The binder covers a mostly helical surface of a HEAT repeat domain-containing protein from Bacteroides graminisolvens. This surface combines nonpolar side chains with several lysines and arginines, and includes a loop bearing a tyrosine and an asparagine.

Target sequence: MNWIASEDEFTQICGYLTIARLLMKKGAMDDSAANELLDQAMTAVLAGSYNVRNAAGLALRKFMEHSEEQCFQVCRLVEELENSKDEREQYLYTLVRDVASTF

The starting design is a minibinder of 79 residues: SLAIFEDDEFLGKLLEAVDVYEAEDTPDEKLEALKEYVNNSDLTEEQRKFLNGFIKAIEENKGDISFLALFSAGKKALN

Modelled complex:
């Protein structure tokens, strides 16, 4: 997880892409690691650089795609953002709802 | 400042390219599969340069190369 906490933009992007790849290969992630990922990735989507936002968004998509339970976990976290006027909060909400619609 | 990462769909294509590469058994099959993926993908010129960096790095190393090393090679190819 040190990569996604880095001050270097490319290192952050690589970190999120590495996590996304691990999730695509259906690797297990314990609850502590999952909660840390969600906290950092949502922060990156809402407040990170544009490029880091996109990489974190992909990691979130792959986390949700891993199981229906994980998808609902993220849906509950963004439930209050549905009518937000903030552009980044709407981006996050739309991303999550788009993945959820495939279940 | 890597503007190619502004394209959300391209990030998915990067992961697919690695998966296509890793699905094959021999180095030659791995490389050919990646080349076919790049040729068949709808990519901008910069995106294609980035993935051609992957191909060059794999050719030069003649074997297994880490995910991080692939991304570093792609970044170098843009410059």
């Amino acid at each position: 997880m040190n990569w996604i906490a880095s001050e270097d933009e490319f290192t952050q992007i690589c970190g999120y892409l590495t996590i996304a790849r691990l999730l695509m290969k259906k690797g297990a992630m314990d609850d502590s690691a999952a909660n840390e990922l969600l906290d950092q990735a949502m922060t990156a989507v809402l407040a990170g650089s544009y490029n880091v936002r996109n990489a974190a968004g992909l990691a979130l998509r792959k986390f949700m795609e891993h199981s229906e339970e994980q998808c609902f976990q993220v849906c509950r976290l963004v439930e209050e953002l549905e009518n937000s006027k903030d552009e980044r909060e709407q981006y996050l909400y739309t991303l999550v709802r788009d993945v959820a619609s495939t279940f | 400042s890597l503007a190619i990462f502004e394209d959300d769909e391209f990030l998915g294509k990067l992961l697919e390219a690695v998966d296509v590469y890793e699905a094959e058994d021999t180095p030659d099959e791995k490389l050919e599969a990646l080349k076919e993926y790049v040729n068949n993908s709808d990519l901008t010129e910069e995106q294609r340069k980035f993935l051609n960096g992957f191909i060059k790095a794999i050719e030069e190393n003649k074997g297994d190369i880490s995910f991080l090393a692939l991304f570093s090679a792609g970044k170098k190819a843009l410059n």

All structures and binding changes here come from computation, and none is measured in the lab. Each trial makes one or more replacements in the parent, meaning the best design so far.

Problem 1. What follows from changing E to N at position 6, in the binder's first helix?

Solution. The replacement is predicted to stabilize the complex. E6 rests against target Y50 and forms a backbone hydrogen bond with target N54, and N6 keeps only that bond. Nearby, binder L2 trades its backbone bond to target N51 for packing, while binder F5 loses contacts with N51 and N54. These shifts do not readily explain the gain. N6 is carried forward.

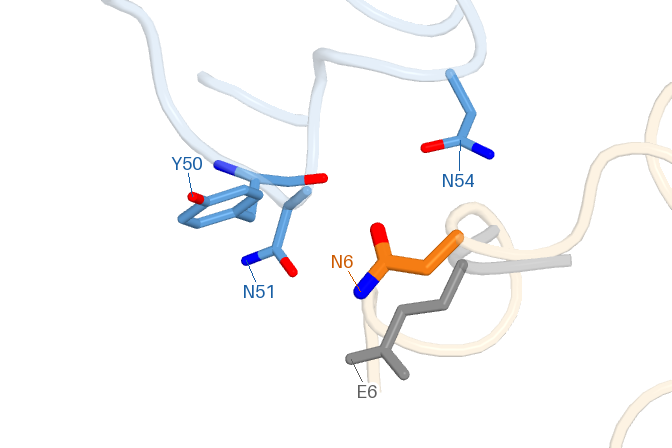
E to N at position 6, with the old side chain gray, the new one orange, and target Y50, N51 and N54 blue. In every panel, a dashed line is a polar contact in that particular model; the text counts only contacts that most of the models share.

Problem 2. How does the parent respond to D to E at position 19, in helix 2, together with F to Y at position 71, in helix 5?

Solution. The pair is predicted to diminish binding greatly and is dropped. In the parent, D19 forms a salt bridge with target R21, and F71 lies against target F10, C14 and L17. The variant cannot be placed reliably. A hydroxyl may suit that nonpolar patch poorly, but either replacement could be responsible.

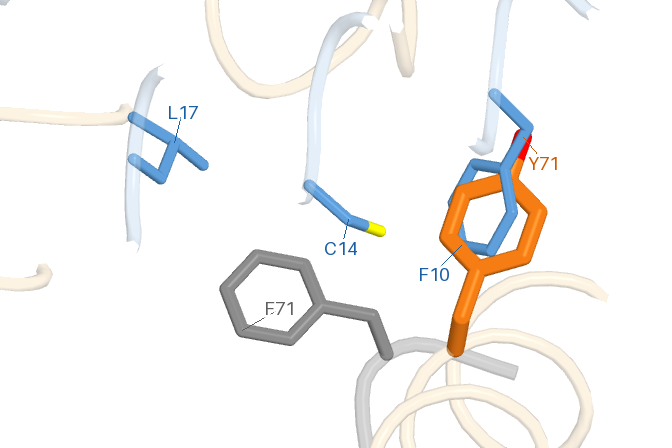
F to Y at position 71, overlaid on the parent's pose, with target F10, C14 and L17.

Problem 3. What does F to R at position 5, in helix 1, do?

Solution. It is predicted to destabilize the complex severely, so F5 stays. The ring contacts target F10 and I13, whereas the arginine variant has no dependable pose. Putting a charge against these hydrophobic residues is probably costly.

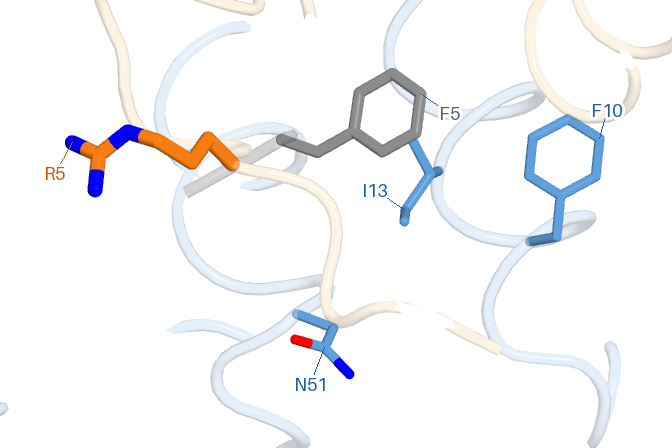
F to R at position 5, overlaid on the parent's pose, with target F10, I13 and N51.

Problem 4. How does A to M at position 3, also in helix 1, fare?

Solution. Methionine is predicted to diminish binding sharply and is not kept. A3 only grazes target N51, and the variant's placement is uncertain. The extra bulk may disturb how the helix sits, though the contacts offer no clear explanation.

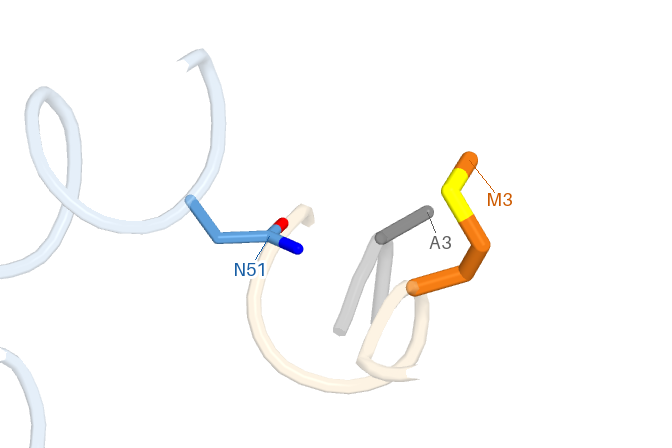
A to M at position 3, beside target N51.

Problem 5. What is the effect of L to K at position 2, near the start of helix 1?

Solution. This replacement is predicted to destabilize the complex greatly, and the parent stands. L2 nestles against target F10 and N51, but with lysine no trustworthy arrangement emerges. A branched nonpolar group likely covers the target's ring better than a flexible, charged one.

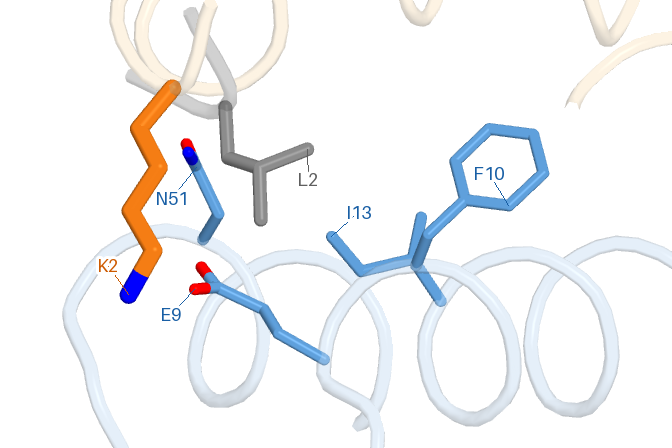
L to K at position 2, with target E9, F10, I13 and N51.

Problem 6. What happens with F to L at position 5?

Solution. Leucine is predicted to diminish binding steeply, so F5 remains against target F10 and I13. The variant's contacts cannot be assigned. Hydrophobicity alone seems insufficient here, and the ring's size or flatness may matter.

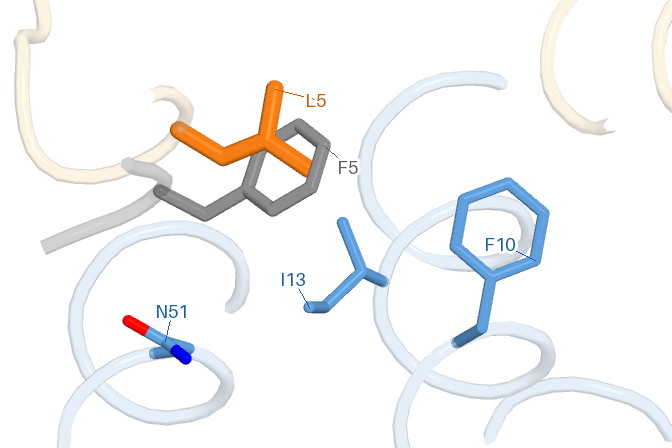
F to L at position 5, with target F10, I13 and N51.

Problem 7. What comes of combining G to E at position 12, in helix 2, with S to N at position 72, in helix 5?

Solution. Together they are predicted to boost binding, and both enter the parent. G12 has no consistent partner, while E12 forms a salt bridge with target K62. Binder position 72 only brushes target F10 before and after, and binder L68 loses contact with target C14. Replacing glycine may steady the helix, but this trial cannot divide the credit.

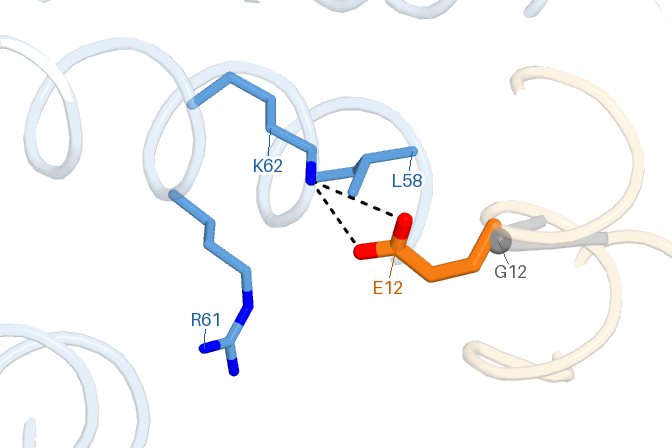
G to E at position 12, with target L58, R61 and K62.

Problem 8. How does F to Y at position 5 compare with the parent?

Solution. Tyrosine is predicted to destabilize the complex greatly and is discarded. The parent's ring meets target F10 and I13, while the variant finds no reliable fit. The added hydroxyl may lack room or a hydrogen-bonding partner.

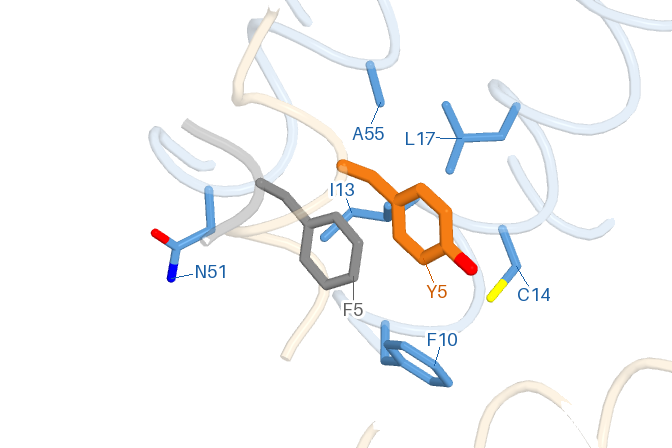
F to Y at position 5, overlaid on the parent's pose, with target residues including F10, I13 and L17.

Problem 9. Within helix 5, what results from F to Y at position 67 plus K to M at position 75?

Solution. The combination is predicted to diminish binding severely, and neither is kept. In the parent, F67 leans on target T18 and R21, and K75 on target F10. With the new pose uncertain, the effects of adding a hydroxyl and removing a charge cannot be separated.

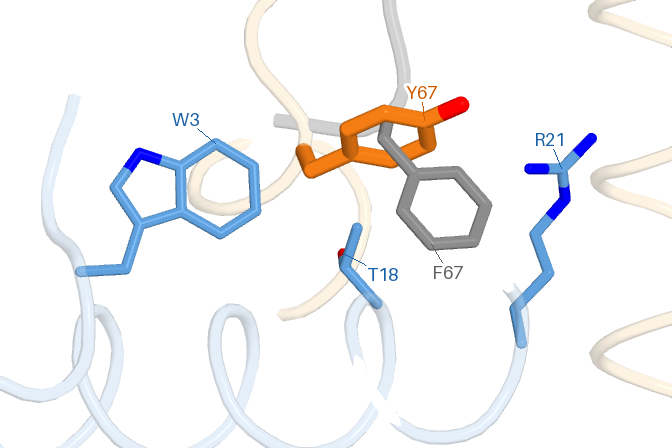
F to Y at position 67, with target W3, T18 and R21.

Problem 10. What does F to M at position 71 bring?

Solution. Methionine is predicted to stabilize the complex and joins the parent. Like the ring before it, M71 contacts target F10, C14 and L17. Binder L14 and L68 gain packing on target L17 and C14, respectively, while binder L11 and V18 lose theirs on target L17 and R21. A flexible nonpolar chain may let the helices settle more comfortably.

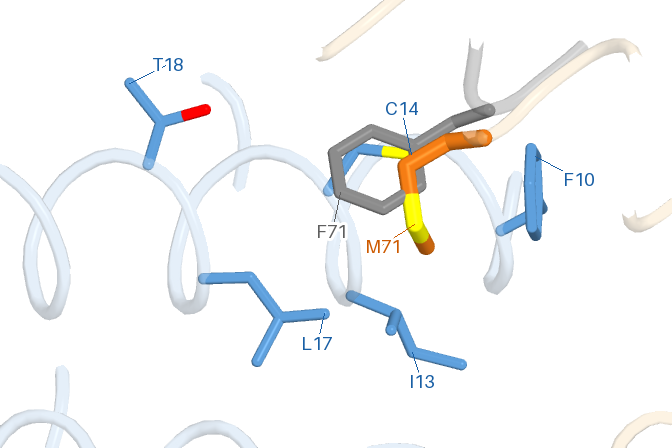
F to M at position 71, with target F10, I13, C14, L17 and T18.

Problem 11. How does F to D at position 67 turn out?

Solution. It is predicted to diminish binding greatly, so F67 stays. That ring now lies against target L17 and R21, and the variant has no credible placement. Although aspartate could in principle pair with arginine, it probably cannot replace the broad nonpolar contact.

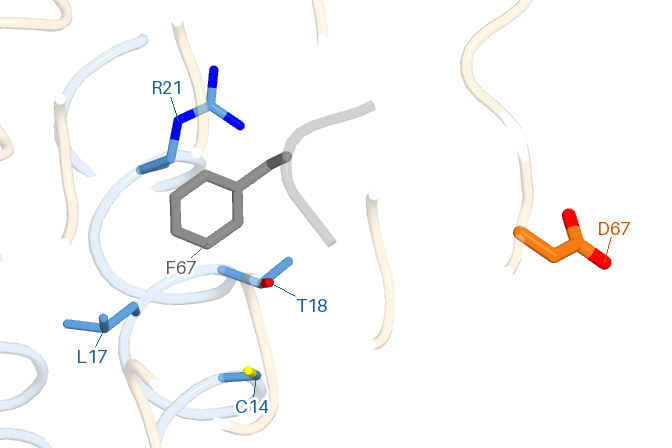
F to D at position 67, overlaid on the parent's pose, with target C14, L17, T18 and R21.

Problem 12. What follows from E to A at position 12?

Solution. Predicted binding is about the same, and the parent keeps E12. Alanine gives up the salt bridge to target K62, while binder N6 gains a hydrogen bond to target R53 and binder L11 regains target L17. The bridge therefore looks dispensable, or these contacts offset its loss. Both residues favor helices more than glycine does.

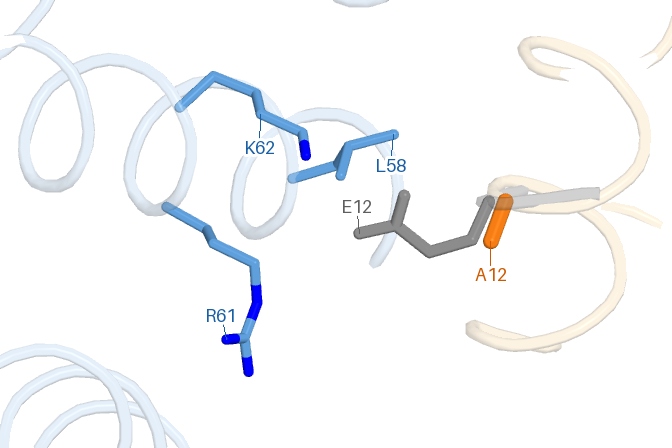
E to A at position 12, with target L58, R61 and K62.

Problem 13. What happens when F to M at position 5 accompanies M to Q at position 71?

Solution. The two are predicted to destabilize the complex severely and are set aside. In the parent, both positions touch target F10, with F5 also reaching target I13 and M71 reaching target C14 and L17. The variant's pose is unresolved. Losing the ring, adding a polar amide, or both could be to blame.

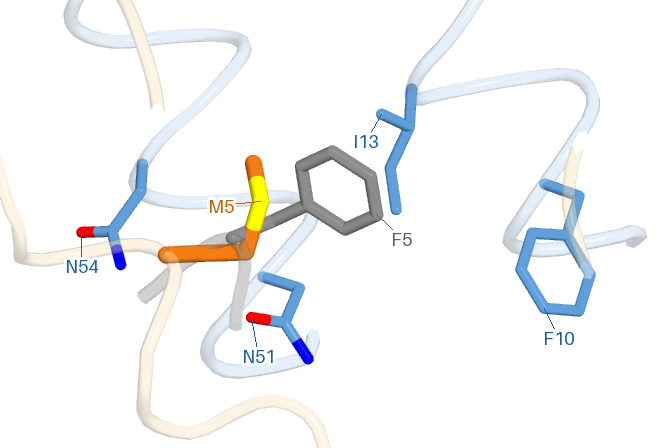
F to M at position 5, with target F10, I13, N51 and N54.

Problem 14. In helix 2, what is the effect of V to T at position 18?

Solution. The complex's predicted stability is essentially unchanged, and V18 remains. Both side chains merely skim target R21, which may be why a polar group of similar shape is tolerated.

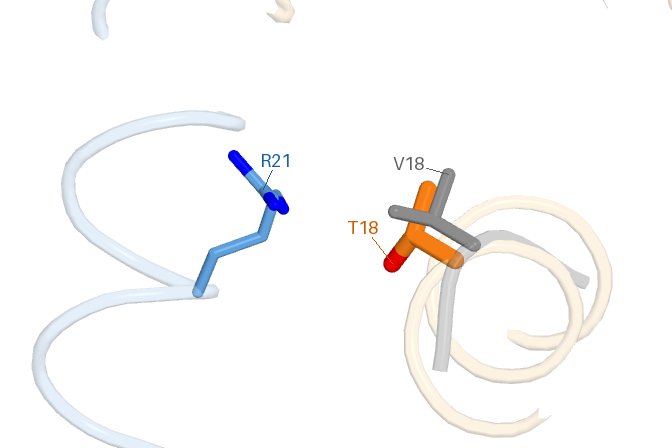
V to T at position 18, beside target R21.

Problem 15. How does D to S at neighboring position 19 fare?

Solution. Serine is predicted to leave binding much as it is, so the parent stands. D19 now makes only glancing contact with target M24, as does S19. The charge appears to contribute little in this design.

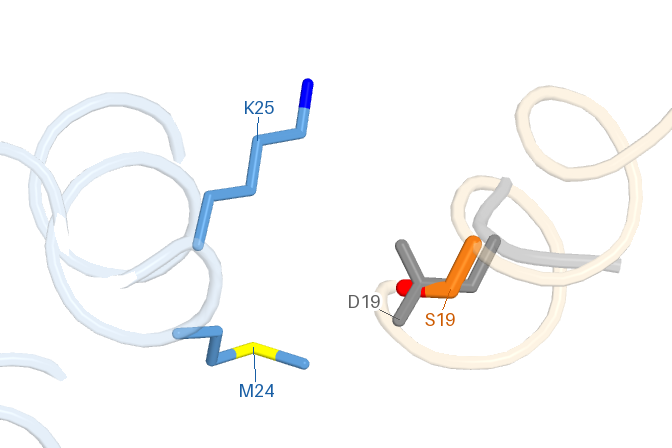
D to S at position 19, with target M24 and K25.

Problem 16. What does N to E at position 6, restoring the starting residue, do in this parent?

Solution. The reversal is predicted to diminish binding greatly, and N6 is retained. Asparagine lightly touches target Y50, N51 and N54. Glutamate recovers the packing on Y50 and the backbone bond to N54, but binder D8 loses its hydrogen bond to N54, and binder L11 loses contact with target A55. Its local gains may come at its neighbors' expense.

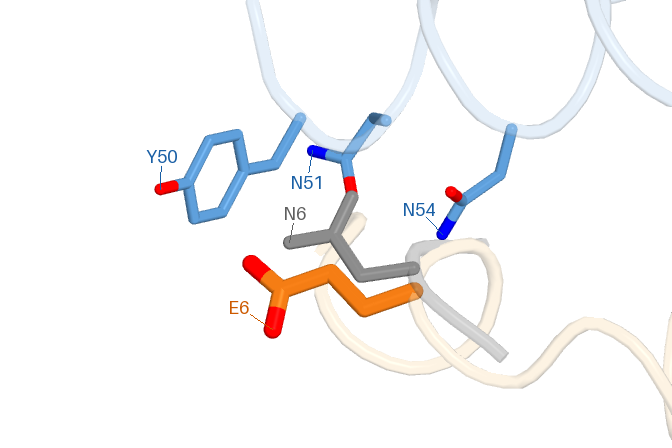
N to E at position 6, with target Y50, N51 and N54.

Problem 17. What results from V to I at position 18?

Solution. Predicted binding holds about level, and the parent is unchanged. Isoleucine settles against target R21, which valine scarcely reaches, but that added contact seems to be worth little.

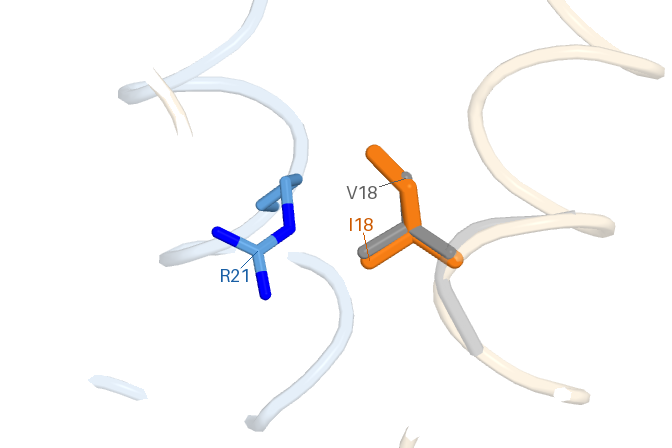
V to I at position 18, beside target R21.

The best design comes from trial 10 and carries E to N at position 6, G to E at position 12, F to M at position 71 and S to N at position 72. Together these are predicted to boost binding greatly over the start, with a confidently modelled interface.

Final sequence: SLAIFNDDEFLEKLLEAVDVYEAEDTPDEKLEALKEYVNNSDLTEEQRKFLNGFIKAIEENKGDISFLALMNAGKKALN

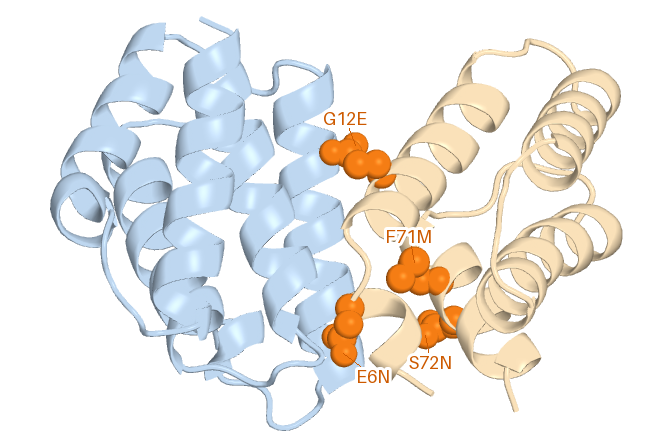
The whole final complex, with the target pale blue, the binder pale orange and the side chains that differ from the start as orange spheres.

The predictions favor a binder that covers target F10, I13, C14 and L17 with well-fitted nonpolar side chains: leucine at position 2, phenylalanine at 5 and 67, and methionine at 71. Position 5 is demanding, since even leucine and tyrosine fare much worse. In the final model, binder L11, L14, L15, L68 and K75 extend the packing, binder D8 hydrogen-bonds to target N54 and Y91, and binder E22 forms salt bridges with target R21 and K25, though no trial isolates their contributions.

Beside the target's loop, the predictions favor asparagine over glutamate at binder position 6. They leave latitude at positions 12, 18 and 19, where a salt bridge or a little extra packing makes no clear difference. They argue against the charged replacements tried at 2, 5 and 67, and against methionine at 3. Polar groups at 71 and tyrosine at 67 also deserve caution, although that evidence comes only from paired replacements.